Designing a minibinder for a Bacillales CXXX repeat peptide modification system protein

The surface to be covered is the exposed edge of a β-strand and the helices and loops beside it, on a CXXX repeat peptide modification system protein from Bacillales. All structures and binding effects here come from computation, not measurement.

The target, possibly one domain of the protein: MSEHSKSIEIYGQCVDDFEVSPFESVDMLHRRSTLEKAIQELNYEERMKLLSYDMQLIKNAKNMAKHIGEIYDFSLSEEPLSQWWWHLDKVANGNISFHLSPELESDVAI

The 77-residue starting binder: QIHIYLFLFPVKNLKDGDYTHTYTDSKGREVSYDYTVDLSEPDRTPIFEEVVDGLDIEAIITVGDDWIPVIIVELDN

Structure prediction before any mutation:
Amino acid sequence: MSEHSKSIEIYGQCVDDFEVSPFESVDMLHRRSTLEKAIQELNYEERMKLLSYDMQLIKNAKNMAKHIGEIYDFSLSEEPLSQWWWHLDKVANGNISFHLSPELESDVAI
Amino acid sequence: QIHIYLFLFPVKNLKDGDYTHTYTDSKGREVSYDYTVDLSEPDRTPIFEEVVDGLDIEAIITVGDDWIPVIIVELDN
């Protein structure tokens, strides 16, 4: 179990929480960026759990981009497109499409 | 249109060397990238960028202990 396991669970609690302020939901995006910097330190179980929460955020992208969009302008994001959570508006409008390897698709219900 | 591919590869007994990643792009074409694993490097996240038949491609390959997470971003021009 890595030191990141708690951070992954906190992220998972945030991806479908619309009762918090948009600022707290922006904090979730920063948490996801921190997790990405540590991605090579995650074991398989942690990586799969993170992927499961990512899929949930992608599923919620329309509502979450609207929620965060109250205080954050996604059109001004200068983050790389590989950091898709900083481009959640493009996920929400279908401009970003996601493709999983066949192995991942069988392990993650989409 | 932006396509993001997420791959995870098992890395049991990973060794230094040259590797090739192959996937099918958004237009149904087989695409291959070469990358080099050097386990002595402290930052083992090679980034690969290429233009393939009107697609701008960025591949981010992270070399971990158990798995190689790969993110491919392609822009359909």
């Amino acid at each position: 179990m890595s030191e990141h396991s708690k951070s992954i669970e906190i992220y998972g609690q945030c991806v479908d929480d619309f009762e918090v302020s948009p600022f707290e939901s922006v904090d979730m995006l920063h948490r996801r960026s921190t997790l990405e910097k540590a991605i090579q330190e995650l074991n398989y179980e942690e990586r799969m759990k993170l992927l499961s929460y990512d899929m949930q955020l992608i599923k919620n992208a329309k509502n979450m981009a609207k929620h965060i969009g109250e205080i954050y302008d996604f059109s001004l994001s200068e983050e790389p497109l590989s950091q898709w959570w900083w481009h959640l508006d493009k996920v929400a409008n279908g401009n970003i499409s996601f493709h999983l390897s066949p192995e991942l698709e069988s392990d993650v219900a989409i | 249109q932006i396509h993001i591919y997420l791959f995870l590869f098992p890395v049991k007994n990973l060794k230094d060397g040259d590797y090739t990643h192959t996937y099918t792009d958004s237009k149904g074409r087989e695409v291959s990238y070469d990358y080099t694993v050097d386990l002595s490097e402290p930052d083992r996240t090679p980034i690969f960028e290429e233009v393939v038949d009107g697609l701008d491609i960025e591949a981010i390959i992270t070399v971990g202990d158990d798995w190689i997470p790969v993110i491919i971003v392609e822009l359909d021009n």

The binder's first strand pairs, backbone to backbone, with target residues Asn95 to Ser101. Its fifth and sixth strands reach target Ile39, Gln40, Tyr44, Leu81 and Ser82. Each mutant is made from, and compared with, the best design so far, called the incumbent.

1. What does Thr36Glu do in the binder's third strand? The mutant scores level with the starting design, which remains the incumbent. Neither side chain keeps in contact with the target, so the new charge has no evident partner there.

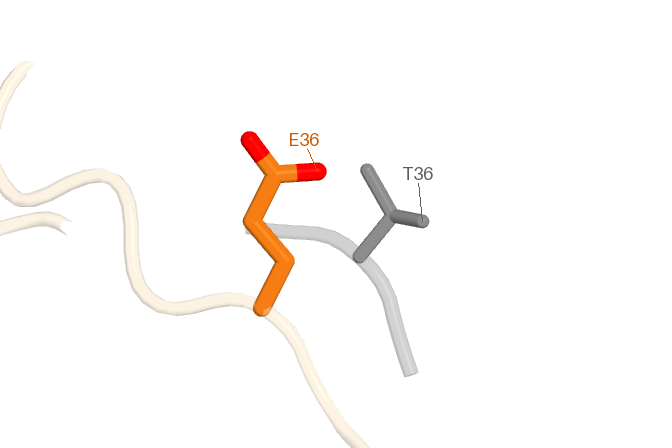
Thr36Glu, with the old side chain gray and the new one orange; target residues, blue in other close-ups, are too distant to draw. Only one of the repeated predictions is pictured each time, with dashes for its possible hydrogen bonds; a bond that most other predictions lack is treated as absent in the text.

2. How does His3Asn fare in the first strand? It gives a poorer predicted binder. His3 lies against target His99 and hydrogen-bonds to it. The smaller amide may reproduce that pairing badly, but the mutant cannot be placed reliably enough to tell.

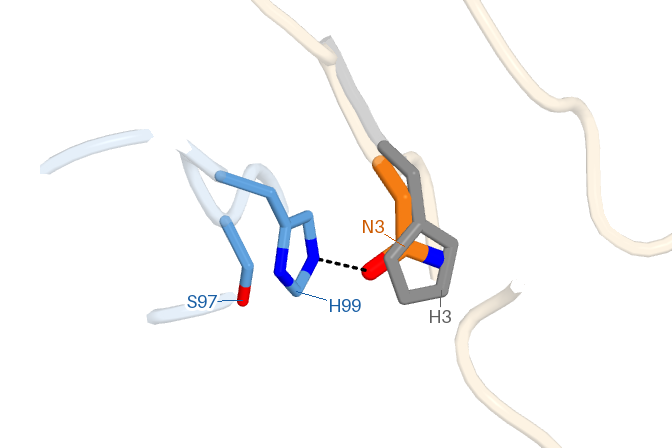
His3Asn beside target Ser97 and His99.

3. What follows from Ile4Phe with Tyr5His? The mutant scores far below the incumbent, and its binding position is uncertain. Ile4 nestles against target Ile96 and Phe98 in the middle of the paired strand, while Tyr5 covers target His99. Crowding by phenylalanine or poorer coverage by histidine could be responsible.

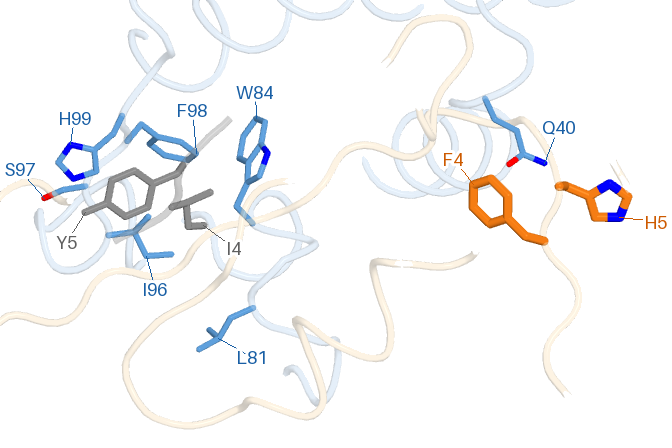
Ile4Phe and Tyr5His, overlaid on the earlier pose, near target Ile96, Phe98 and His99.

4. What is the effect of Ile2Asp? This is a far poorer predicted binder, with no dependable model of the complex. Ile2 sits against target Leu81 and Ile96, and a carboxylate would probably pay heavily to shed water between those hydrophobic side chains.

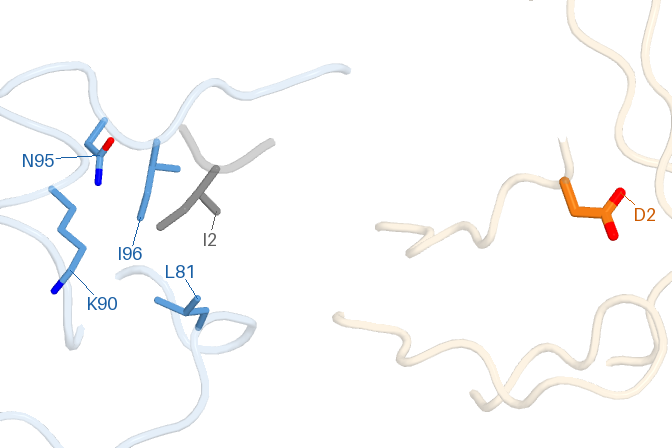
Ile2Asp, overlaid on the earlier pose, near target Leu81, Lys90, Asn95 and Ile96.

5. Where does Tyr5Ala land? It scores far below the incumbent and has no clear placement. Alanine's methyl group cannot cover target His99 as tyrosine does, which suggests that the ring helps hold the paired strands together.

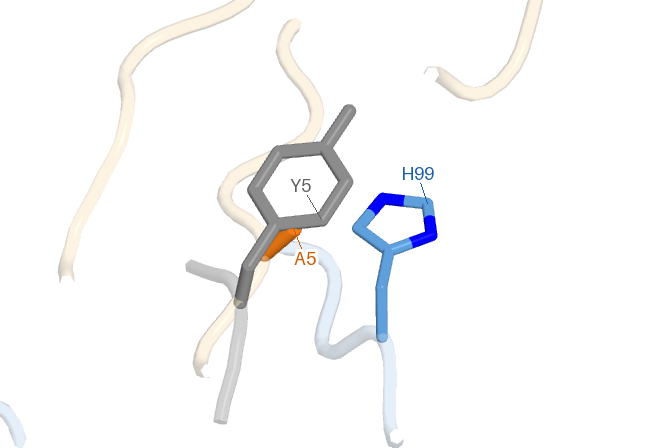
Tyr5Ala, overlaid on the earlier pose, beside target His99.

6. What comes of His21Phe in the second strand? The mutant is a far better predicted binder and becomes the incumbent. Neither residue has a lasting target contact, so the interface does not explain the gain. Phenylalanine may stabilize the binder's own fold.

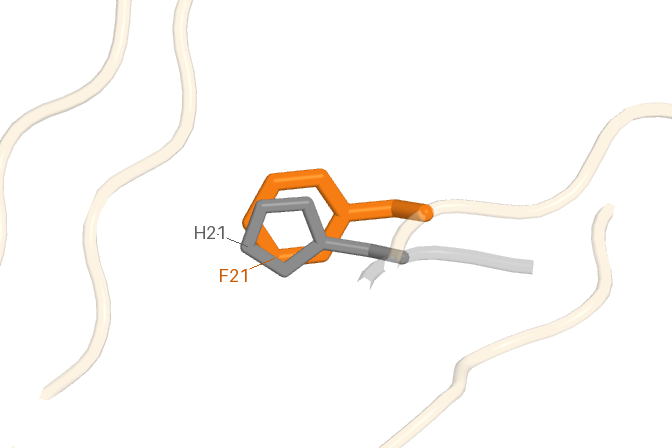
His21Phe, with no target residue near enough to draw.

7. How do Ile2Leu and Pro42Ala perform together? They score far below the incumbent. Leu2 retains isoleucine's partners, but Ala42 loses the loop's backbone hydrogen bond to target Gln40. The binder shifts: its Arg44 also loses a bond to Gln40, and its Thr62 leaves target Ile39 and Gln40. New contacts with target Tyr44 and Ile110 apparently do not compensate, and either swap could cause the shift.

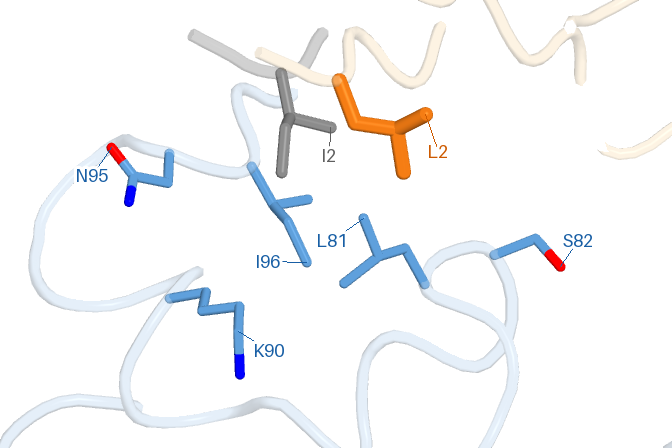
Ile2Leu near target Leu81, Asn95 and Ile96.

8. What about Val63Asn with Trp67Phe? The pair makes a poorer predicted binder. Binder position 63 only grazes target Gln40 either way, while Phe67 keeps target Tyr44 and adds Arg47. Binder Pro42 and Arg44, however, lose their backbone hydrogen bonds to Gln40, which may account for the decline.

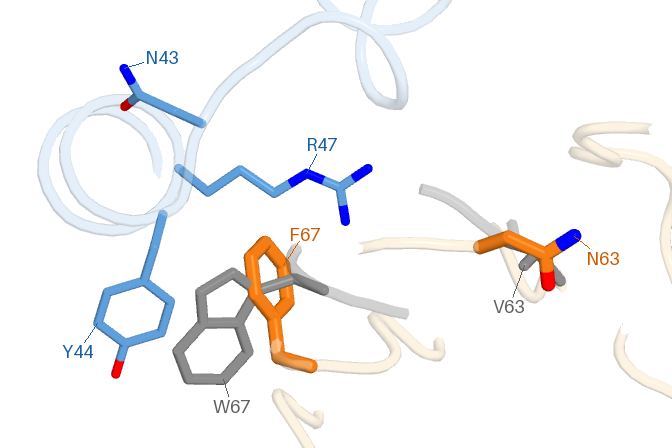
Trp67Phe and Val63Asn, with target Asn43, Tyr44 and Arg47.

9. How does the sixth strand respond to Val73Tyr? The mutant scores far below the incumbent. Val73 fits against target Leu81 and Ser82, where a large ring probably lacks room, though no trustworthy pose is available to confirm this.

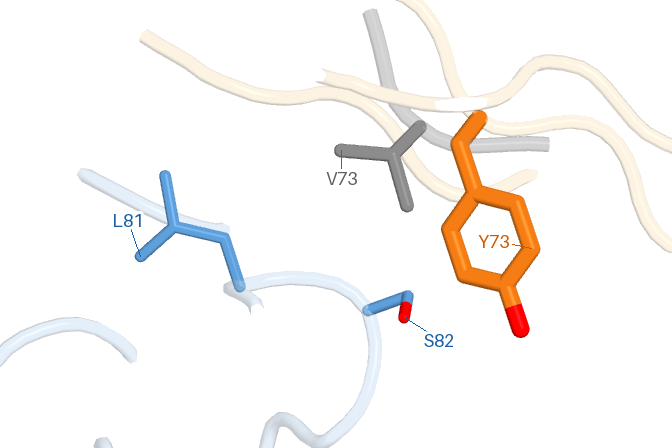
Val73Tyr beside target Leu81 and Ser82.

10. What does Pro69Asp do in the same strand? It scores far above the incumbent and is carried forward. Proline only brushes target Ile39 and Arg47, whereas aspartate forms a salt bridge with Arg47, a likely source of the gain. Binder Asp66 also engages target Tyr44 and binder Leu8 reaches target Leu51, although binder Thr62 leaves Ile39.

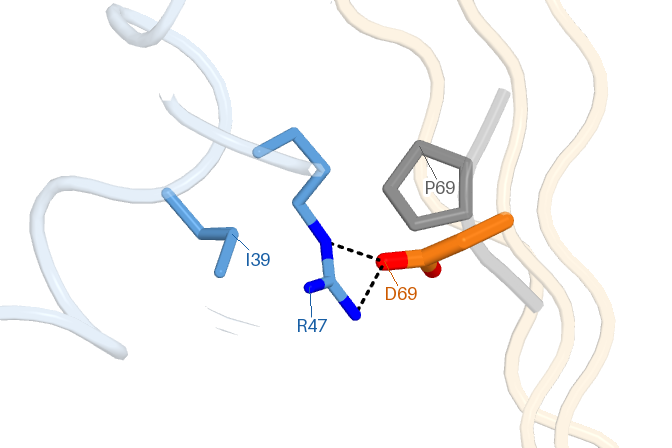
Pro69Asp near target Ile39 and Arg47.

11. What results from Phe7Asp plus Asp66Thr? The result is a poorer predicted binder. Asp7 stays against target Ser101 and adds a hydrogen bond to it. Thr66, however, gives up the loop's bond to the backbone of target Tyr44, and binder Trp67 leaves target Leu42. These losses, or the missing phenyl ring, may outweigh the new bond.

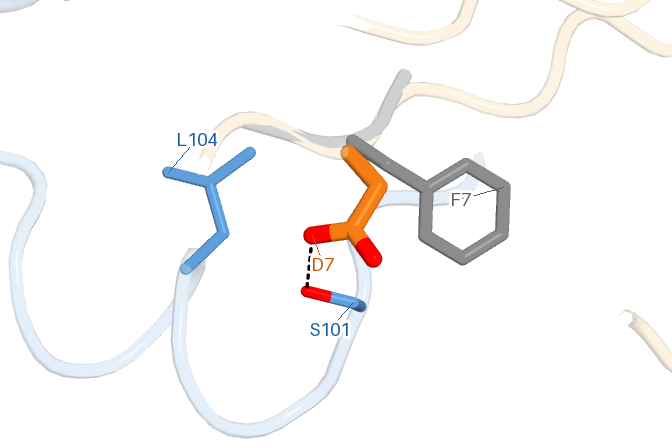
Phe7Asp near target Ser101 and Leu104.

12. How does Tyr5Ser with Arg44Leu compare? It scores below the incumbent. Ser5 scarcely reaches target His99, and binder His3 no longer lies against it. Leu44 still touches target Gln40 but loses the backbone hydrogen bond. Although binder Leu6 and Val63 gain contacts, the result again fits a need for tyrosine at position 5, without isolating it.

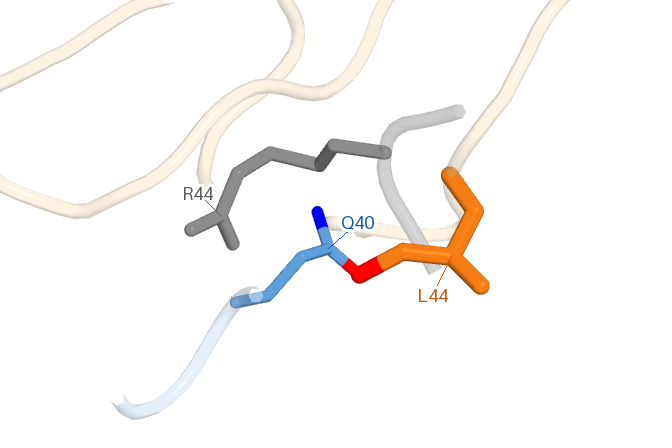
Arg44Leu beside target Gln40.

13. What happens with Pro10Lys and Pro42Asp? Predicted binding is essentially unchanged, so the incumbent stays. Lys10 rests on target Tyr44 as proline does, and Asp42 keeps the backbone hydrogen bond to target Gln40. Neither contact seems to require proline.

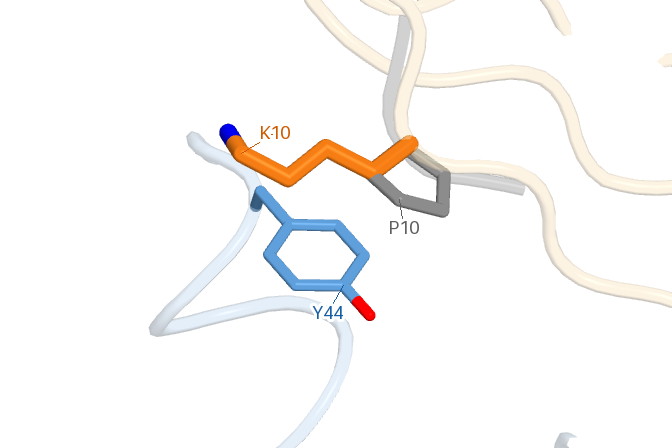
Pro10Lys beside target Tyr44.

14. Where does Phe9Ile leave the design? It scores about even with the incumbent and is not kept. A glancing contact with target Tyr44 gives way to equally faint ones with target Leu104, Glu105 and Ser106, suggesting a peripheral position. Binder Tyr19 gains target Val108, while binder Leu8 loses Leu104.

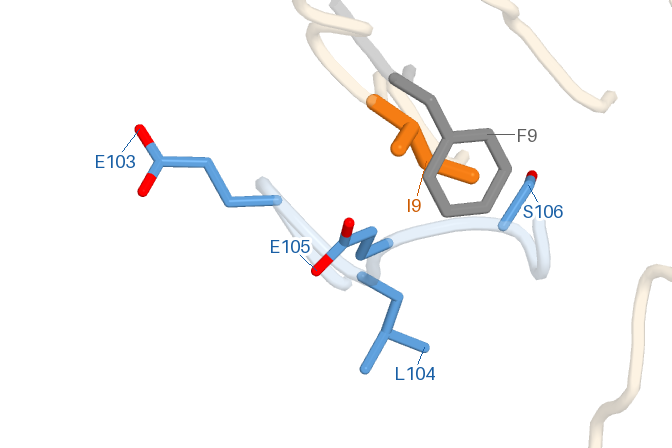
Phe9Ile near target Glu103, Leu104, Glu105 and Ser106.

15. What do Leu8Phe and Asp66Glu produce? They yield a poorer predicted binder. Phe8 keeps target Tyr44, Arg47, Met48 and Leu51 but loses Leu104. Glu66 preserves the charge yet loses the hydrogen bond to Tyr44's backbone, and neighbouring binder Trp67 leaves target Leu42 and Asn43. Either larger side chain may spoil a close fit.

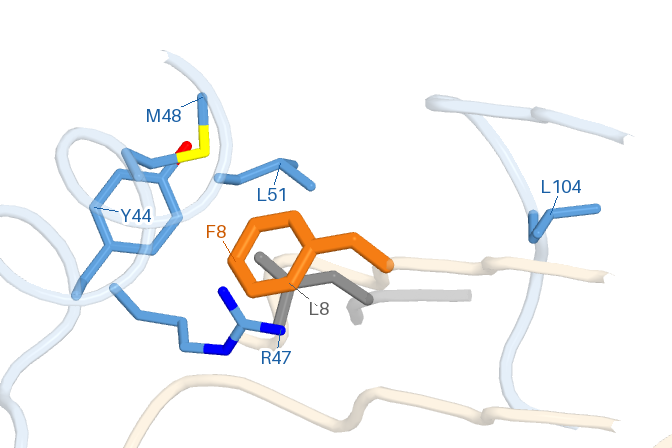
Leu8Phe among target Tyr44, Arg47, Met48, Leu51 and Leu104.

16. How do Gln1Asn and His3Asp affect predicted binding? The mutant roughly ties with the incumbent, which stays. The shorter Asn1 loses hydrogen bonds to target Gly94, Asn95 and Ser97, while Asp3 keeps both the bond and the packing with target His99. The terminal bonds may be dispensable, unless Asp3 offsets their loss.

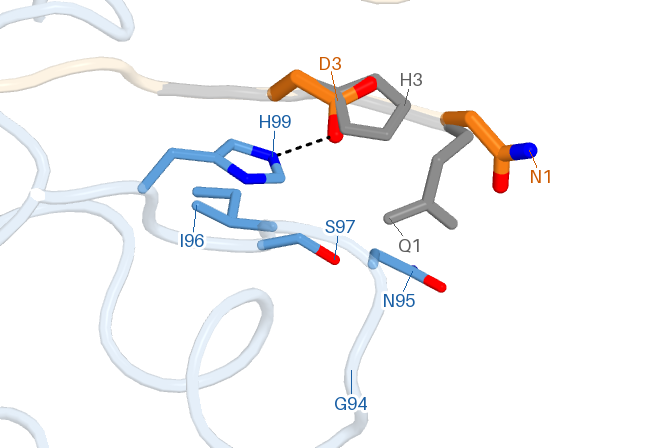
Gln1Asn and His3Asp near target Gly94, Asn95, Ser97 and His99.

17. What does Trp67Phe do alongside Leu75Glu? This mutant is a better predicted binder and becomes the incumbent. Phe67 gives up target Gln40 and a hydrogen bond to the backbone of target Leu42, but still sits among Ile39, Leu42, Asn43, Tyr44 and Arg47. Glu75 largely withdraws from target Leu81. Binder Ile4, Thr62 and Asp66 gain target Trp84, Ile39 and Asn43, respectively, perhaps reflecting a closer overall fit. Neither swap can be credited alone, especially as Trp67Phe also occurs in the poorer mutant 8.

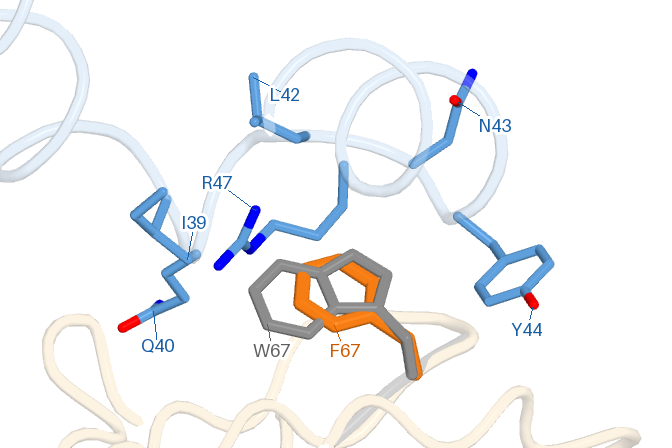
Trp67Phe among target Ile39, Gln40, Leu42, Asn43, Tyr44 and Arg47.

18. How does Asp66Met with Glu75Tyr fare? It scores below the incumbent. Methionine cannot replace aspartate's hydrogen bond to the backbone of target Tyr44, and Tyr75 finds no stable partner. Binder Asp69 also loses packing against target Arg47. Every mutant replacing Asp66 loses the Tyr44 bond and declines, which suggests it matters, though each carries a second swap.

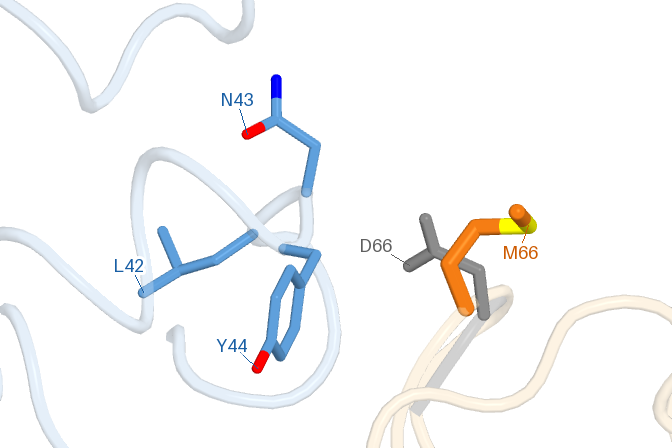
Asp66Met near target Leu42, Asn43 and Tyr44.

19. What is the consequence of Leu8Arg? The mutant is a far poorer predicted binder. Leu8 fills a largely nonpolar patch formed by target Tyr44, Met48, Leu104 and the side chain of Arg47. Arginine loses Tyr44 and Met48 and brings a positive charge close to Arg47, so repulsion probably compounds the lost packing.

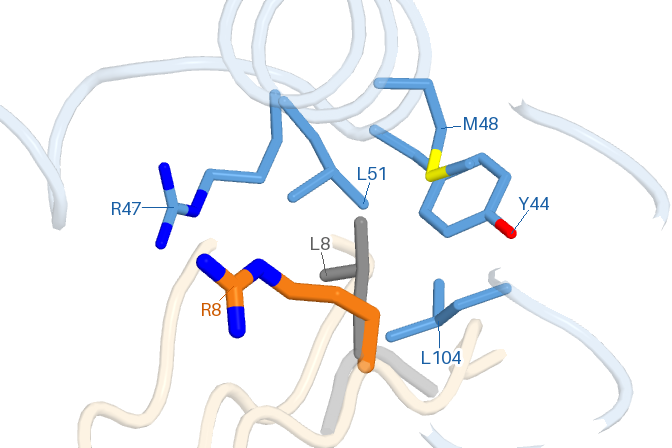
Leu8Arg among target Tyr44, Arg47, Met48, Leu51 and Leu104.

The best design overall is mutant 17, a far better predicted binder than the start, with a confidently modelled interface. It carries His21Phe, Trp67Phe, Pro69Asp and Leu75Glu.

Its sequence: QIHIYLFLFPVKNLKDGDYTFTYTDSKGREVSYDYTVDLSEPDRTPIFEEVVDGLDIEAIITVGDDFIDVIIVEEDN

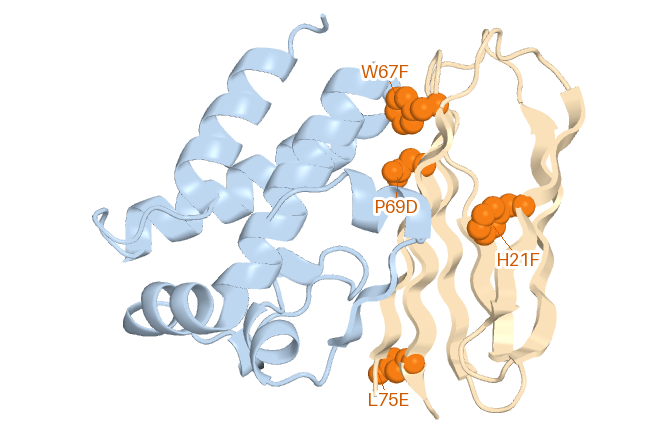
The final complex, with the target pale blue, the binder pale orange and the side chains that differ from the start as orange spheres.

Against this target, the predictions favor a binder strand paired with the target's exposed strand edge. Binder Ile2 and Ile4 supply branched hydrophobic side chains for target Leu81, Trp84, Ile96 and Phe98, and compact Val73 sits nearby. Target His99 is best served by tyrosine at binder position 5 and a hydrogen-bonding partner at position 3, where histidine and apparently aspartate suit but asparagine does not.

On the helical side, the predictions favor leucine at binder position 8, aspartate at 69 facing target Arg47, and probably aspartate at 66 for the backbone of target Tyr44. The best design also keeps an aromatic ring at 67 and loop hydrogen bonds to target Gln40, and benefits from Phe21 away from the interface. The changes to avoid, by these predictions, are aspartate at position 2, arginine at 8, a small side chain at 5, a bulky ring at 73, and swaps that pull the binder's loops away from target Gln40 and Tyr44.